The starting design is a 117-residue nanobody that sits against a largely helical face of an ABM domain-containing protein from the Terrabacteria group.

Target sequence: MNKDKKMTHTSMAYFSCKEGMGEVLLPAVLEGLTETRAFEGNLSIHTFVDQDNSDRIILWEQWATRENYEAYLHWRVETGMIEGLTPFLTEPPQFTHLEPKD

Starting nanobody: QWQLVESGGGLVQAGGSLRLSCTASGFTGRIGIMGWYRQTAGNEREWVAFINTLGTTAYADSVKGRFTISRDNAKNTVYLQMNSLKPEDTAVYYCAAFLASTWPMSWGQGTPVTVSS

The two are predicted to dock like this:
Amino acid sequence: MNKDKKMTHTSMAYFSCKEGMGEVLLPAVLEGLTETRAFEGNLSIHTFVDQDNSDRIILWEQWATRENYEAYLHWRVETGMIEGLTPFLTEPPQFTHLEPKD
Amino acid sequence: QWQLVESGGGLVQAGGSLRLSCTASGFTGRIGIMGWYRQTAGNEREWVAFINTLGTTAYADSVKGRFTISRDNAKNTVYLQMNSLKPEDTAVYYCAAFLASTWPMSWGQGTPVTVSS
Repeated sequence: MNKDKKMTHTSMAYFSCKEGMGEVLLPAVLEGLTETRAFEGNLSIHTFVDQDNSDRIILWEQWATRENYEAYLHWRVETGMIEGLTPFLTEPPQFTHLEPKD
Repeated sequence: QWQLVESGGGLVQAGGSLRLSCTASGFTGRIGIMGWYRQTAGNEREWVAFINTLGTTAYADSVKGRFTISRDNAKNTVYLQMNSLKPEDTAVYYCAAFLASTWPMSWGQGTPVTVSS
């Protein structure tokens, strides 16, 4: 049988911004998603801001495979996204690899 | 090849004002976030202010109420109006630009500001 799972891969990314930086950063995050949606294996990405904390930005993502997502993350690291985000964040971005339970 | 070009630094007495400007010369795209850092001798660069394309701003606590950042999106130019200057504001001020899709931070060469007591 095909070793790649037929199941999609779910991830959430968390950007914990410095106080007041969430609103400064958000439009640039949204603009960058054009390239995310064009990347091989991306199925969807949606952006959320915590209603009680506008400095917490959350991305909910579906990818065809975990390998597609990891390749995308490697590409973003190599092209400078992590370095570019660092001045705006209190900690490094958190990236997850989620197993569905229902 | 494009570059950030700062201007407006100089010597000013405490309580005075300066206006810095910085233009992304040779760049034809849109720069998502522009801002200013500063560096004093023997210390790391510290952020001062940022502004995005919508005009949303953030300021370091040490400059709130005294400094105002603004930008001209059509010219890819950012300004820093510095009022009520203190000797502690003495530093080299660097323009910074963050491109949305590639996100490498680009720096200017810096413009020195000296505030005498």

CDR2 lies along target residues M21 to P27, with binder N52 hydrogen-bonding to the backbone there. In CDR1, R30 forms a salt bridge with target E31, and I33 rests against target V24, L25 and F88. CDR3 reaches from target L25 and A28 across to M81, G84, P87 and F88. Every structure and binding outcome here comes from computational prediction, and none has been measured. Below, residues belong to the binder unless assigned to the target.

The first step, T56V+A58V, is predicted to boost binding greatly and becomes the baseline. A58 only grazes target G20, M21 and V24, whereas valine settles against them. V56 keeps threonine's contacts with target E23 and V24 while trading a hydroxyl for a methyl. Fuller nonpolar coverage of this patch is the likely benefit, though neither mutation can be credited alone.

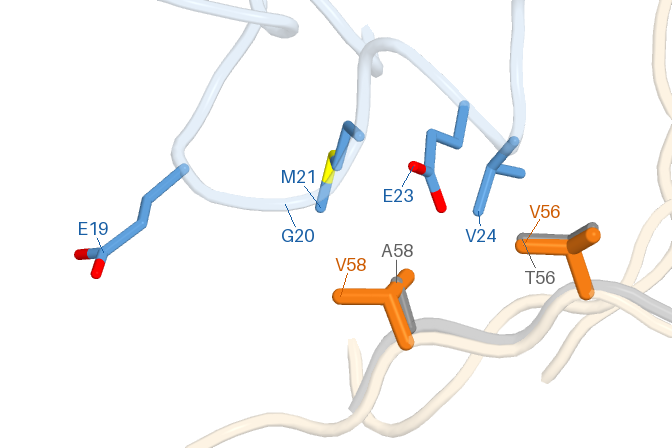
T56V+A58V beside target G20, M21, E23 and V24, with old side chains gray, new ones orange and target residues blue. Only one of the repeated predictions is pictured each time, with dashes for its possible hydrogen bonds; a bond that most other predictions lack is treated as absent in the text.

With L54V+V58S+L99A, predicted affinity falls sharply. The shorter V54 no longer reaches target P27, and A99 gives up leucine's contacts with target A28, G84 and L85. S58 hydrogen-bonds to the backbone of target G20 but lets go of target M21 and V24. The new bond apparently cannot repay so much lost hydrophobic packing.

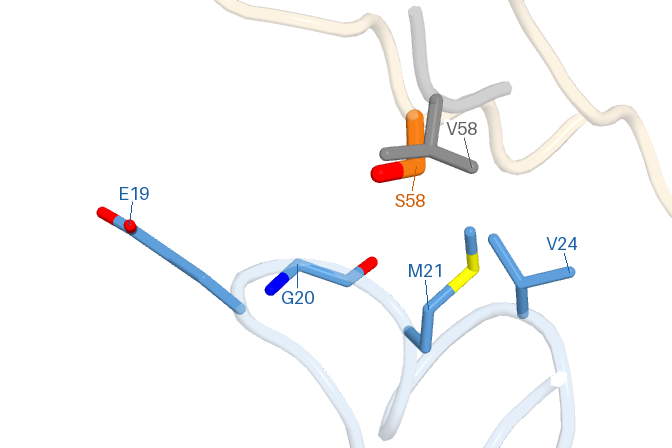
V58S with target E19, G20, M21 and V24.

R30H+L54V+V58F is a much poorer predicted binder than the baseline. H30 holds target E31 by a hydrogen bond in place of the salt bridge, and V54 again loses target P27. F58 meets target G20 and M21 but not V24, suggesting that a flat ring fits this spot less well than a compact, branched side chain.

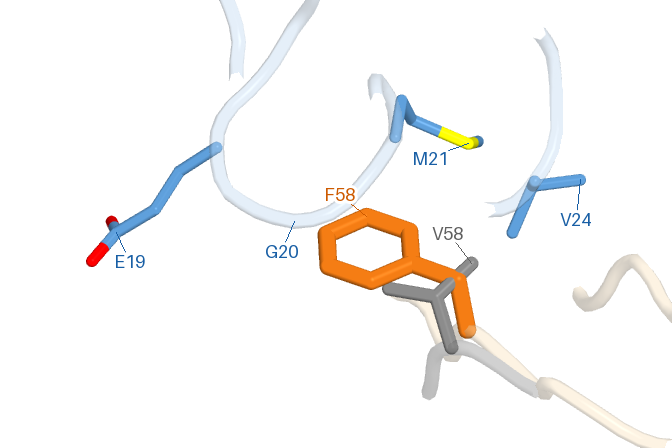
V58F near target E19, G20, M21 and V24.

N52W+V56T is predicted to be severely damaging, and the model can no longer place the nanobody reliably. In the baseline, the small amide of N52 bonds to the backbone of target E23 and V24, an arrangement tryptophan is probably too bulky to reproduce. Threonine at 56 is compatible with the starting pose, so suspicion falls mainly on N52W.

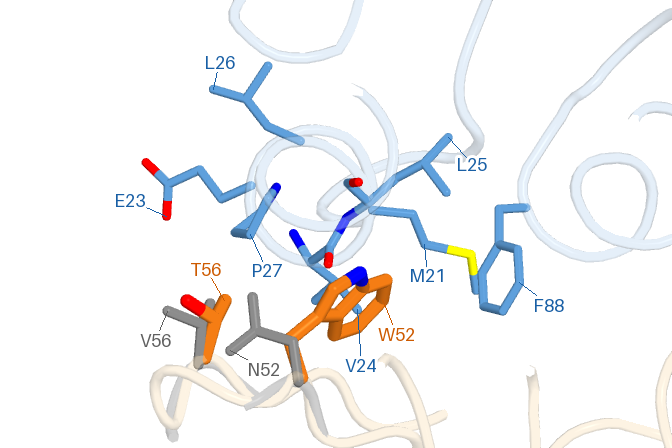
N52W+V56T laid onto the baseline pose, around target E23, V24 and P27.

Under R30Y+F50V, the modelled interaction gets much weaker. Y30 still leans on target E31 but has no positive charge to pair with it. V50 touches target M21 and V24, while the original ring spans target M21 and F88. The variant thus gives up both a salt bridge and an aromatic contact.

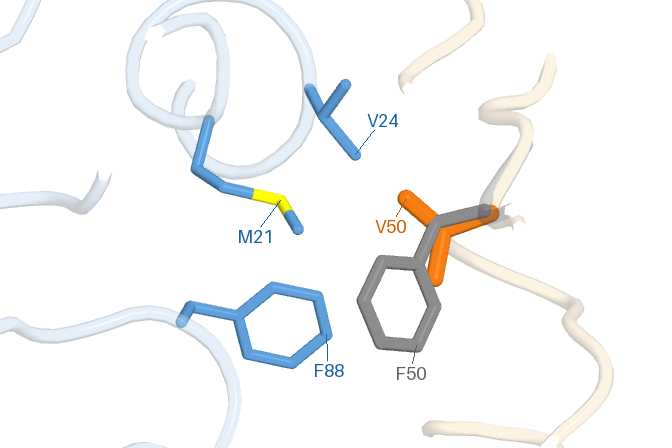
F50V among target M21, V24 and F88.

R30Y+T57L is predicted to diminish binding. Tyrosine again removes the salt bridge to target E31, and L57, like the threonine it replaces, only brushes target V24. With so little changing at 57, the missing charge is the likelier cause, and a new contact between I33 and target A28 does not appear to compensate.

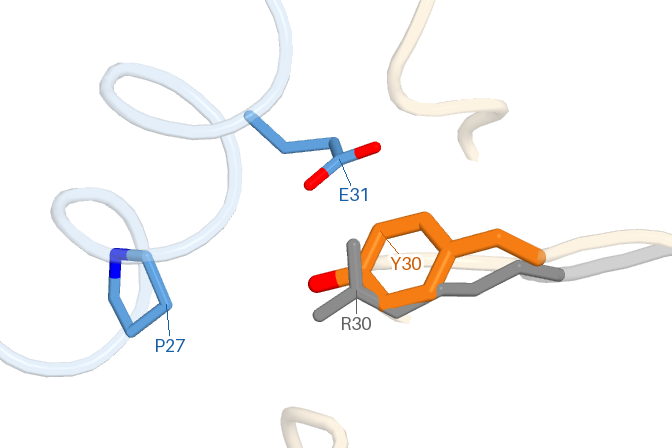
R30Y next to target P27 and E31.

Predicted affinity drops with F50V+L54H. H54 preserves the contact with target P27, but V50 again fails to reach target F88, and V58 slips off target V24. R30Y and F50V each appear in a milder loss than their combination produces, which is consistent with their costs adding up.

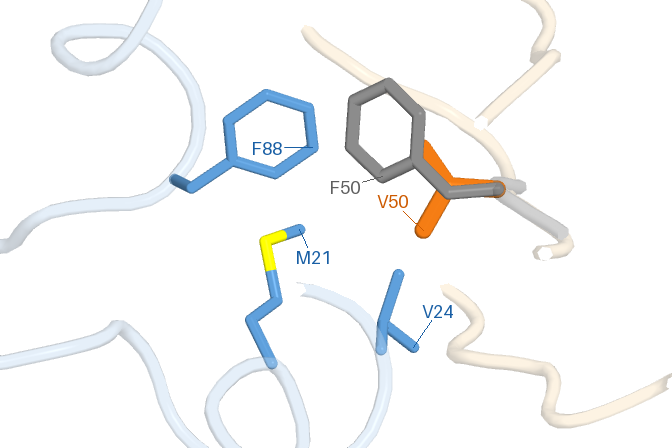
F50V shown with target M21, V24 and F88.

N52D+L54V makes a far poorer predicted binder, with no dependable placement on the target. Aspartate matches asparagine in size but cannot donate a side-chain hydrogen bond, and it would bring negative charge close to target E23. That may undo the backbone bonding at 52, compounded by the short reach of V54 seen earlier.

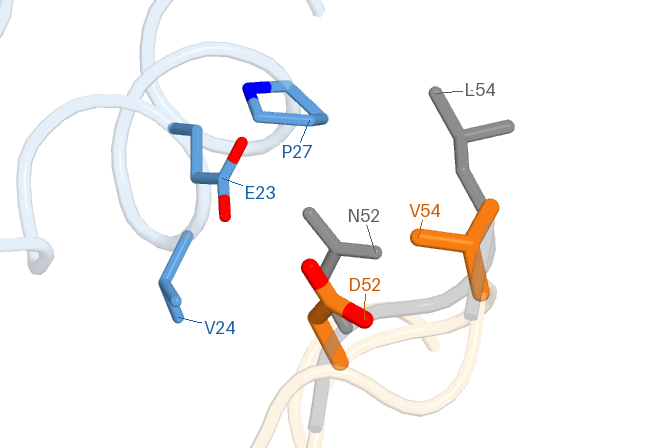
N52D+L54V alongside target E23, V24 and P27.

N52D+L99I is predicted to diminish binding drastically, and the pose is again uncertain. Baseline L99 lies against target A28, G84 and L85, where isoleucine's different branching could be awkward. Still, the same outcome with two different partner mutations points toward N52D.

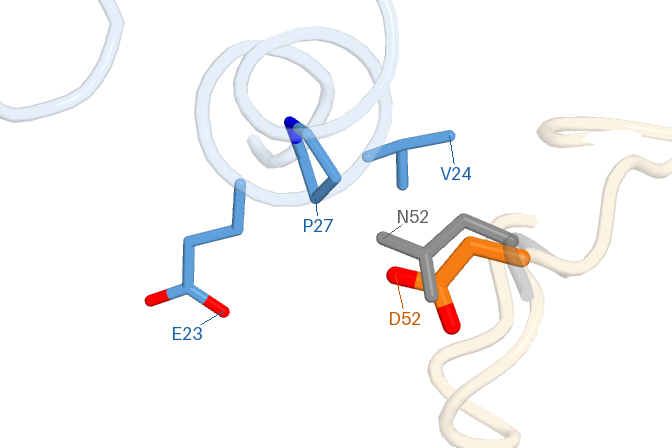
N52D with target E23, V24 and P27.

With R30K+F50L+V56L, the modelled interaction gets weaker. Lysine keeps the positive charge yet makes no lasting contact, so arginine's reach and broad guanidinium group may matter at target E31. L50 retains target M21 and F88, while L56 holds target E23 but loses V24. Elsewhere, CDR3 gains contacts with target A28 and G80, but L54 leaves target P27 and F98 leaves target P87, making the cost hard to assign.

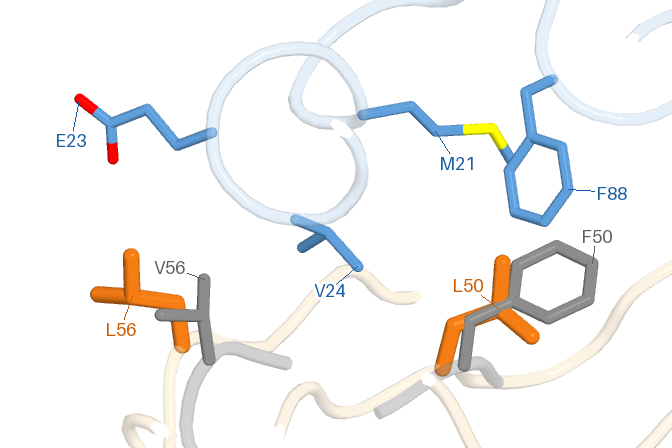
F50L+V56L beside target M21, E23, V24 and F88.

I33L+V58T is predicted to be highly damaging. Leucine at binder position 33 keeps target F88 but loses V24 and L25, which suggests that shape matters here as well as hydrophobicity. T58 brings a hydroxyl to the patch at target M21 and V24 and drops G20. Despite some new contacts elsewhere, F50 also parts from target M21 and L54 from target P27.

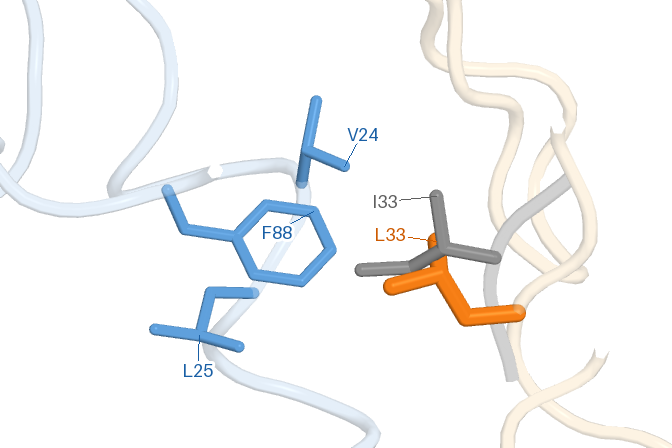
I33L among target V24, L25 and F88.

For F50W+N52R, predicted affinity falls steeply, and no trustworthy complex emerges. Both mutations add bulk where CDR2 already lies close to the target. Crowding is a plausible cause, as is losing the bonds from N52 to the backbone of target E23 and V24.

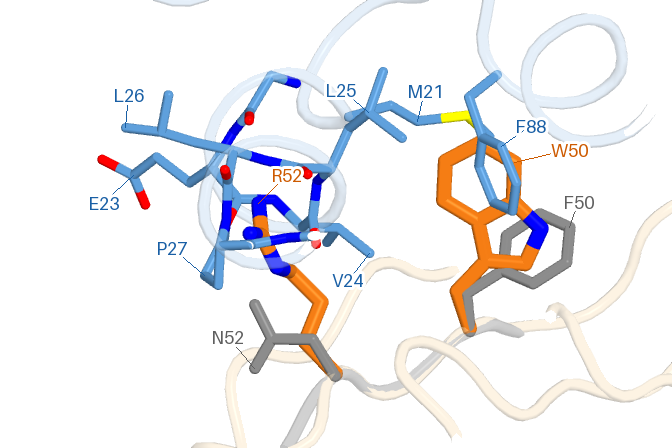
F50W+N52R overlaid on the baseline pose, with target M21, E23, V24 and F88.

F50R+V58I+P104Q is predicted to be advantageous, and all three mutations enter the baseline. R50 keeps contact with target M21 and F88, probably through its long aliphatic stem, and adds a hydrogen bond to the backbone of target P87. I58 covers the same patch as valine with an extra carbon, and Q104 stays against target G80. Meanwhile, R30 gains a salt bridge to target E35 and a bond to the backbone of target E31, and I33 reaches target A28, although V56 loses target V24 and F98 loses target P87. The gain cannot be traced to any one mutation.

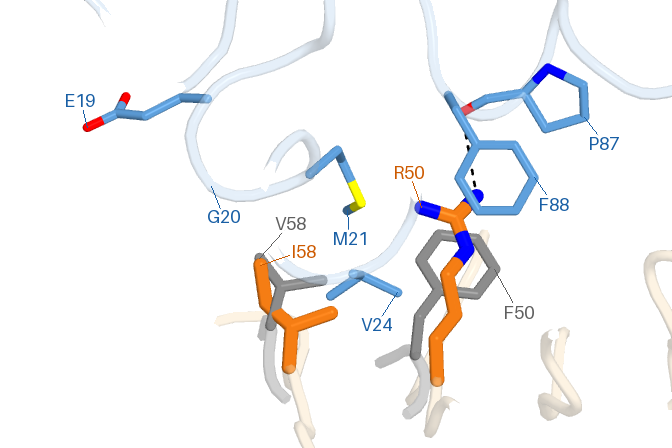
F50R+V58I with target G20, M21, V24, P87 and F88.

Against this baseline, F98L+S101I is a poorer predicted binder. F98 spans target L25, A28, G84, L85 and F88, of which leucine keeps only G84. I101 preserves the main-chain hydrogen bond to target R76 and touches target E35, while R30 loses its salt bridge to that glutamate. Both the underfilled hydrophobic site and the broken charge pair could contribute.

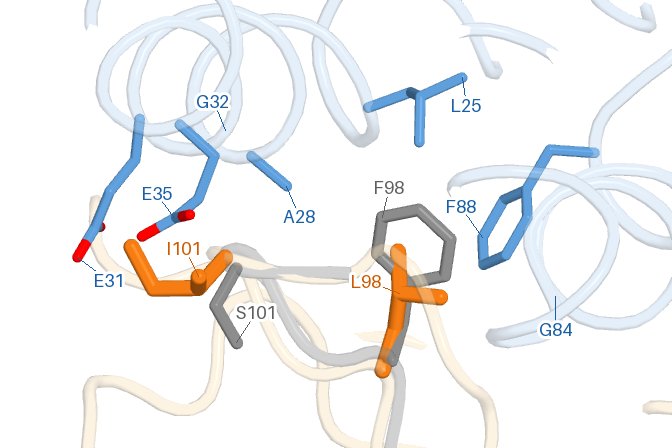
F98L+S101I near target L25, A28, E35, G84 and F88.

W103Q+Q104L weakens the modelled interaction enormously, leaving the pose unresolved. In the current baseline, W103 nestles among target F15, V29, G32, L33, R76 and M81 and hydrogen-bonds to the backbone of target A28. Smaller, polar glutamine is unlikely to fill that pocket. This probably outweighs the change at 104, which touches only target G80.

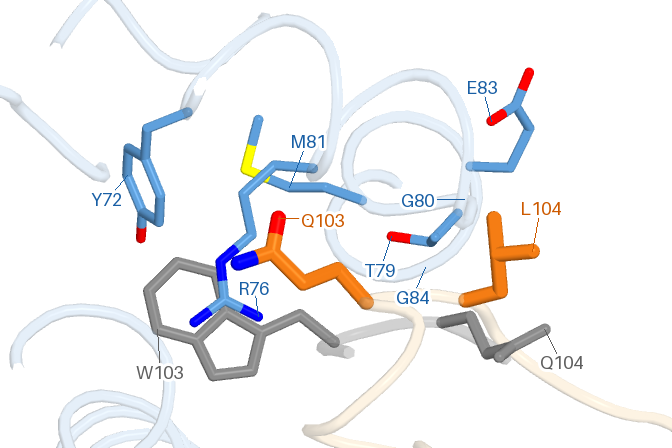
W103Q+Q104L placed on the baseline pose, beside target R76, T79, G80 and M81.

R30Y+I33W is predicted to diminish binding severely, and the nanobody finds no reliable position. Tyrosine cannot replace the salt bridges from R30 to target E31 and E35. Tryptophan probably overfills the space that I33 occupies between target V24, L25, A28 and F88, since earlier R30Y variants still dock.

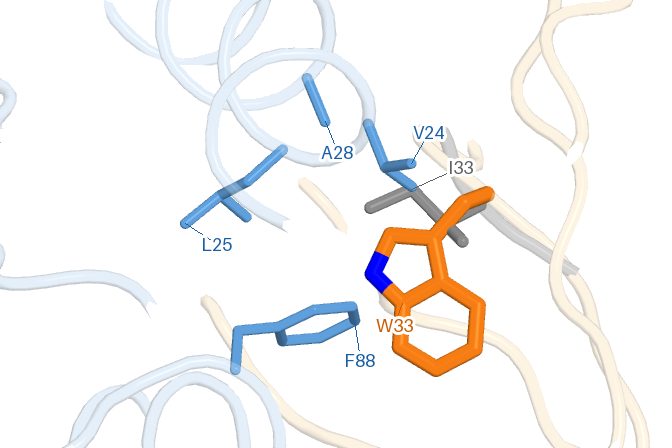
I33W superimposed on the baseline pose, among target V24, L25, A28 and F88.

With I33Y+N52Y, predicted affinity plunges, and the complex is too uncertain to yield contacts. Large rings replace both the snug hydrophobic side chain at 33 and the backbone-bonding amide at 52. Both original residues touch target V24, so there may be little room for either to grow.

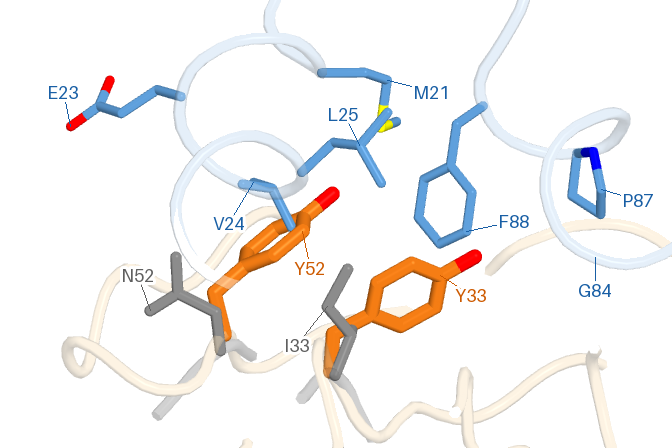
I33Y+N52Y laid onto the baseline pose, near target E23, V24, L25 and F88.

R30Q+I33Q+T102E is a much poorer predicted binder and lacks a convincing pose. Q30 removes the charge facing target E31 and E35, Q33 puts a polar amide in a hydrophobic site, and E102 adds an acid where threonine meets target T79. Any of these could be responsible.

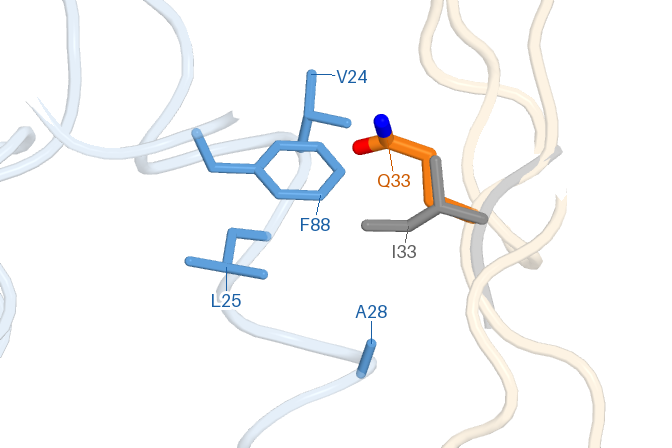
I33Q set on the baseline pose, with target V24, L25, A28 and F88.

With R50F+Q104A, predicted affinity rises, and both mutations are kept. Phenylalanine gives up the hydrogen bond to target P87 but offers a nonpolar ring to target M21 and F88, and A104 still meets target G80. V56 regains target V24, while A100 loses its contact with target A28 and its main-chain bond to target G32. These exchanges do not clearly explain the gain, though a ring may be easier to bury than a charged arginine.

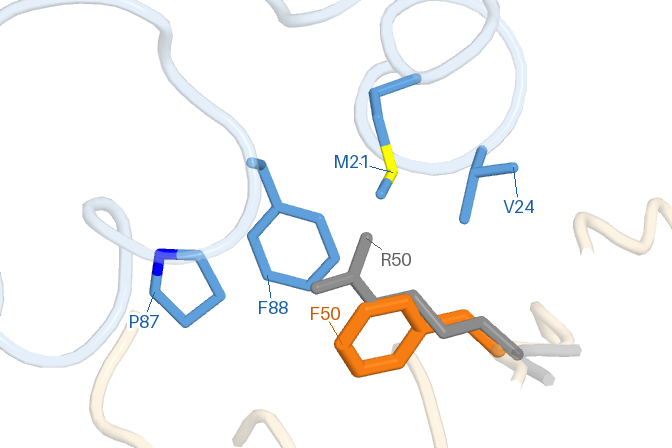
R50F beside target M21, V24, P87 and F88.

This variant is the best overall. It differs from the start by T56V+A58I+P104A and is a far better predicted binder.

Final nanobody: QWQLVESGGGLVQAGGSLRLSCTASGFTGRIGIMGWYRQTAGNEREWVAFINTLGVTIYADSVKGRFTISRDNAKNTVYLQMNSLKPEDTAVYYCAAFLASTWAMSWGQGTPVTVSS

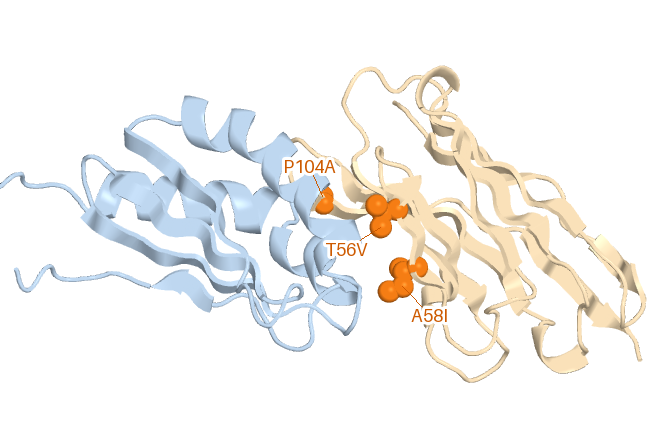
The final complex, with the target pale blue, the binder pale orange and side chains that differ from the start as orange spheres.

For this target, the predictions favor a closely fitted hydrophobic interface with a few precise polar contacts, although each preference is inferred from mutations made in combination. The core calls for isoleucine at 33 against target V24, L25, A28 and F88, phenylalanine at 98 between the target helices, and tryptophan at 103 in the pocket by target F15 and M81. Asparagine is favored at 52 for bonding to the target backbone, and arginine at 30 for pairing with target E31 and E35.

Around that core, the better models have isoleucine or valine at 58, valine at 56, and leucine at 54 to reach target P27. Position 50 should span target M21 and F88, as phenylalanine does in the best design and arginine also can, while alanine is enough at 104. The predictions argue against bulk or charge at 52, aromatic, polar or differently branched residues at 33, hydroxyls or a ring at 58, replacing the arginine at 30, and shrinking the side chains at 50, 54, 98 or 103.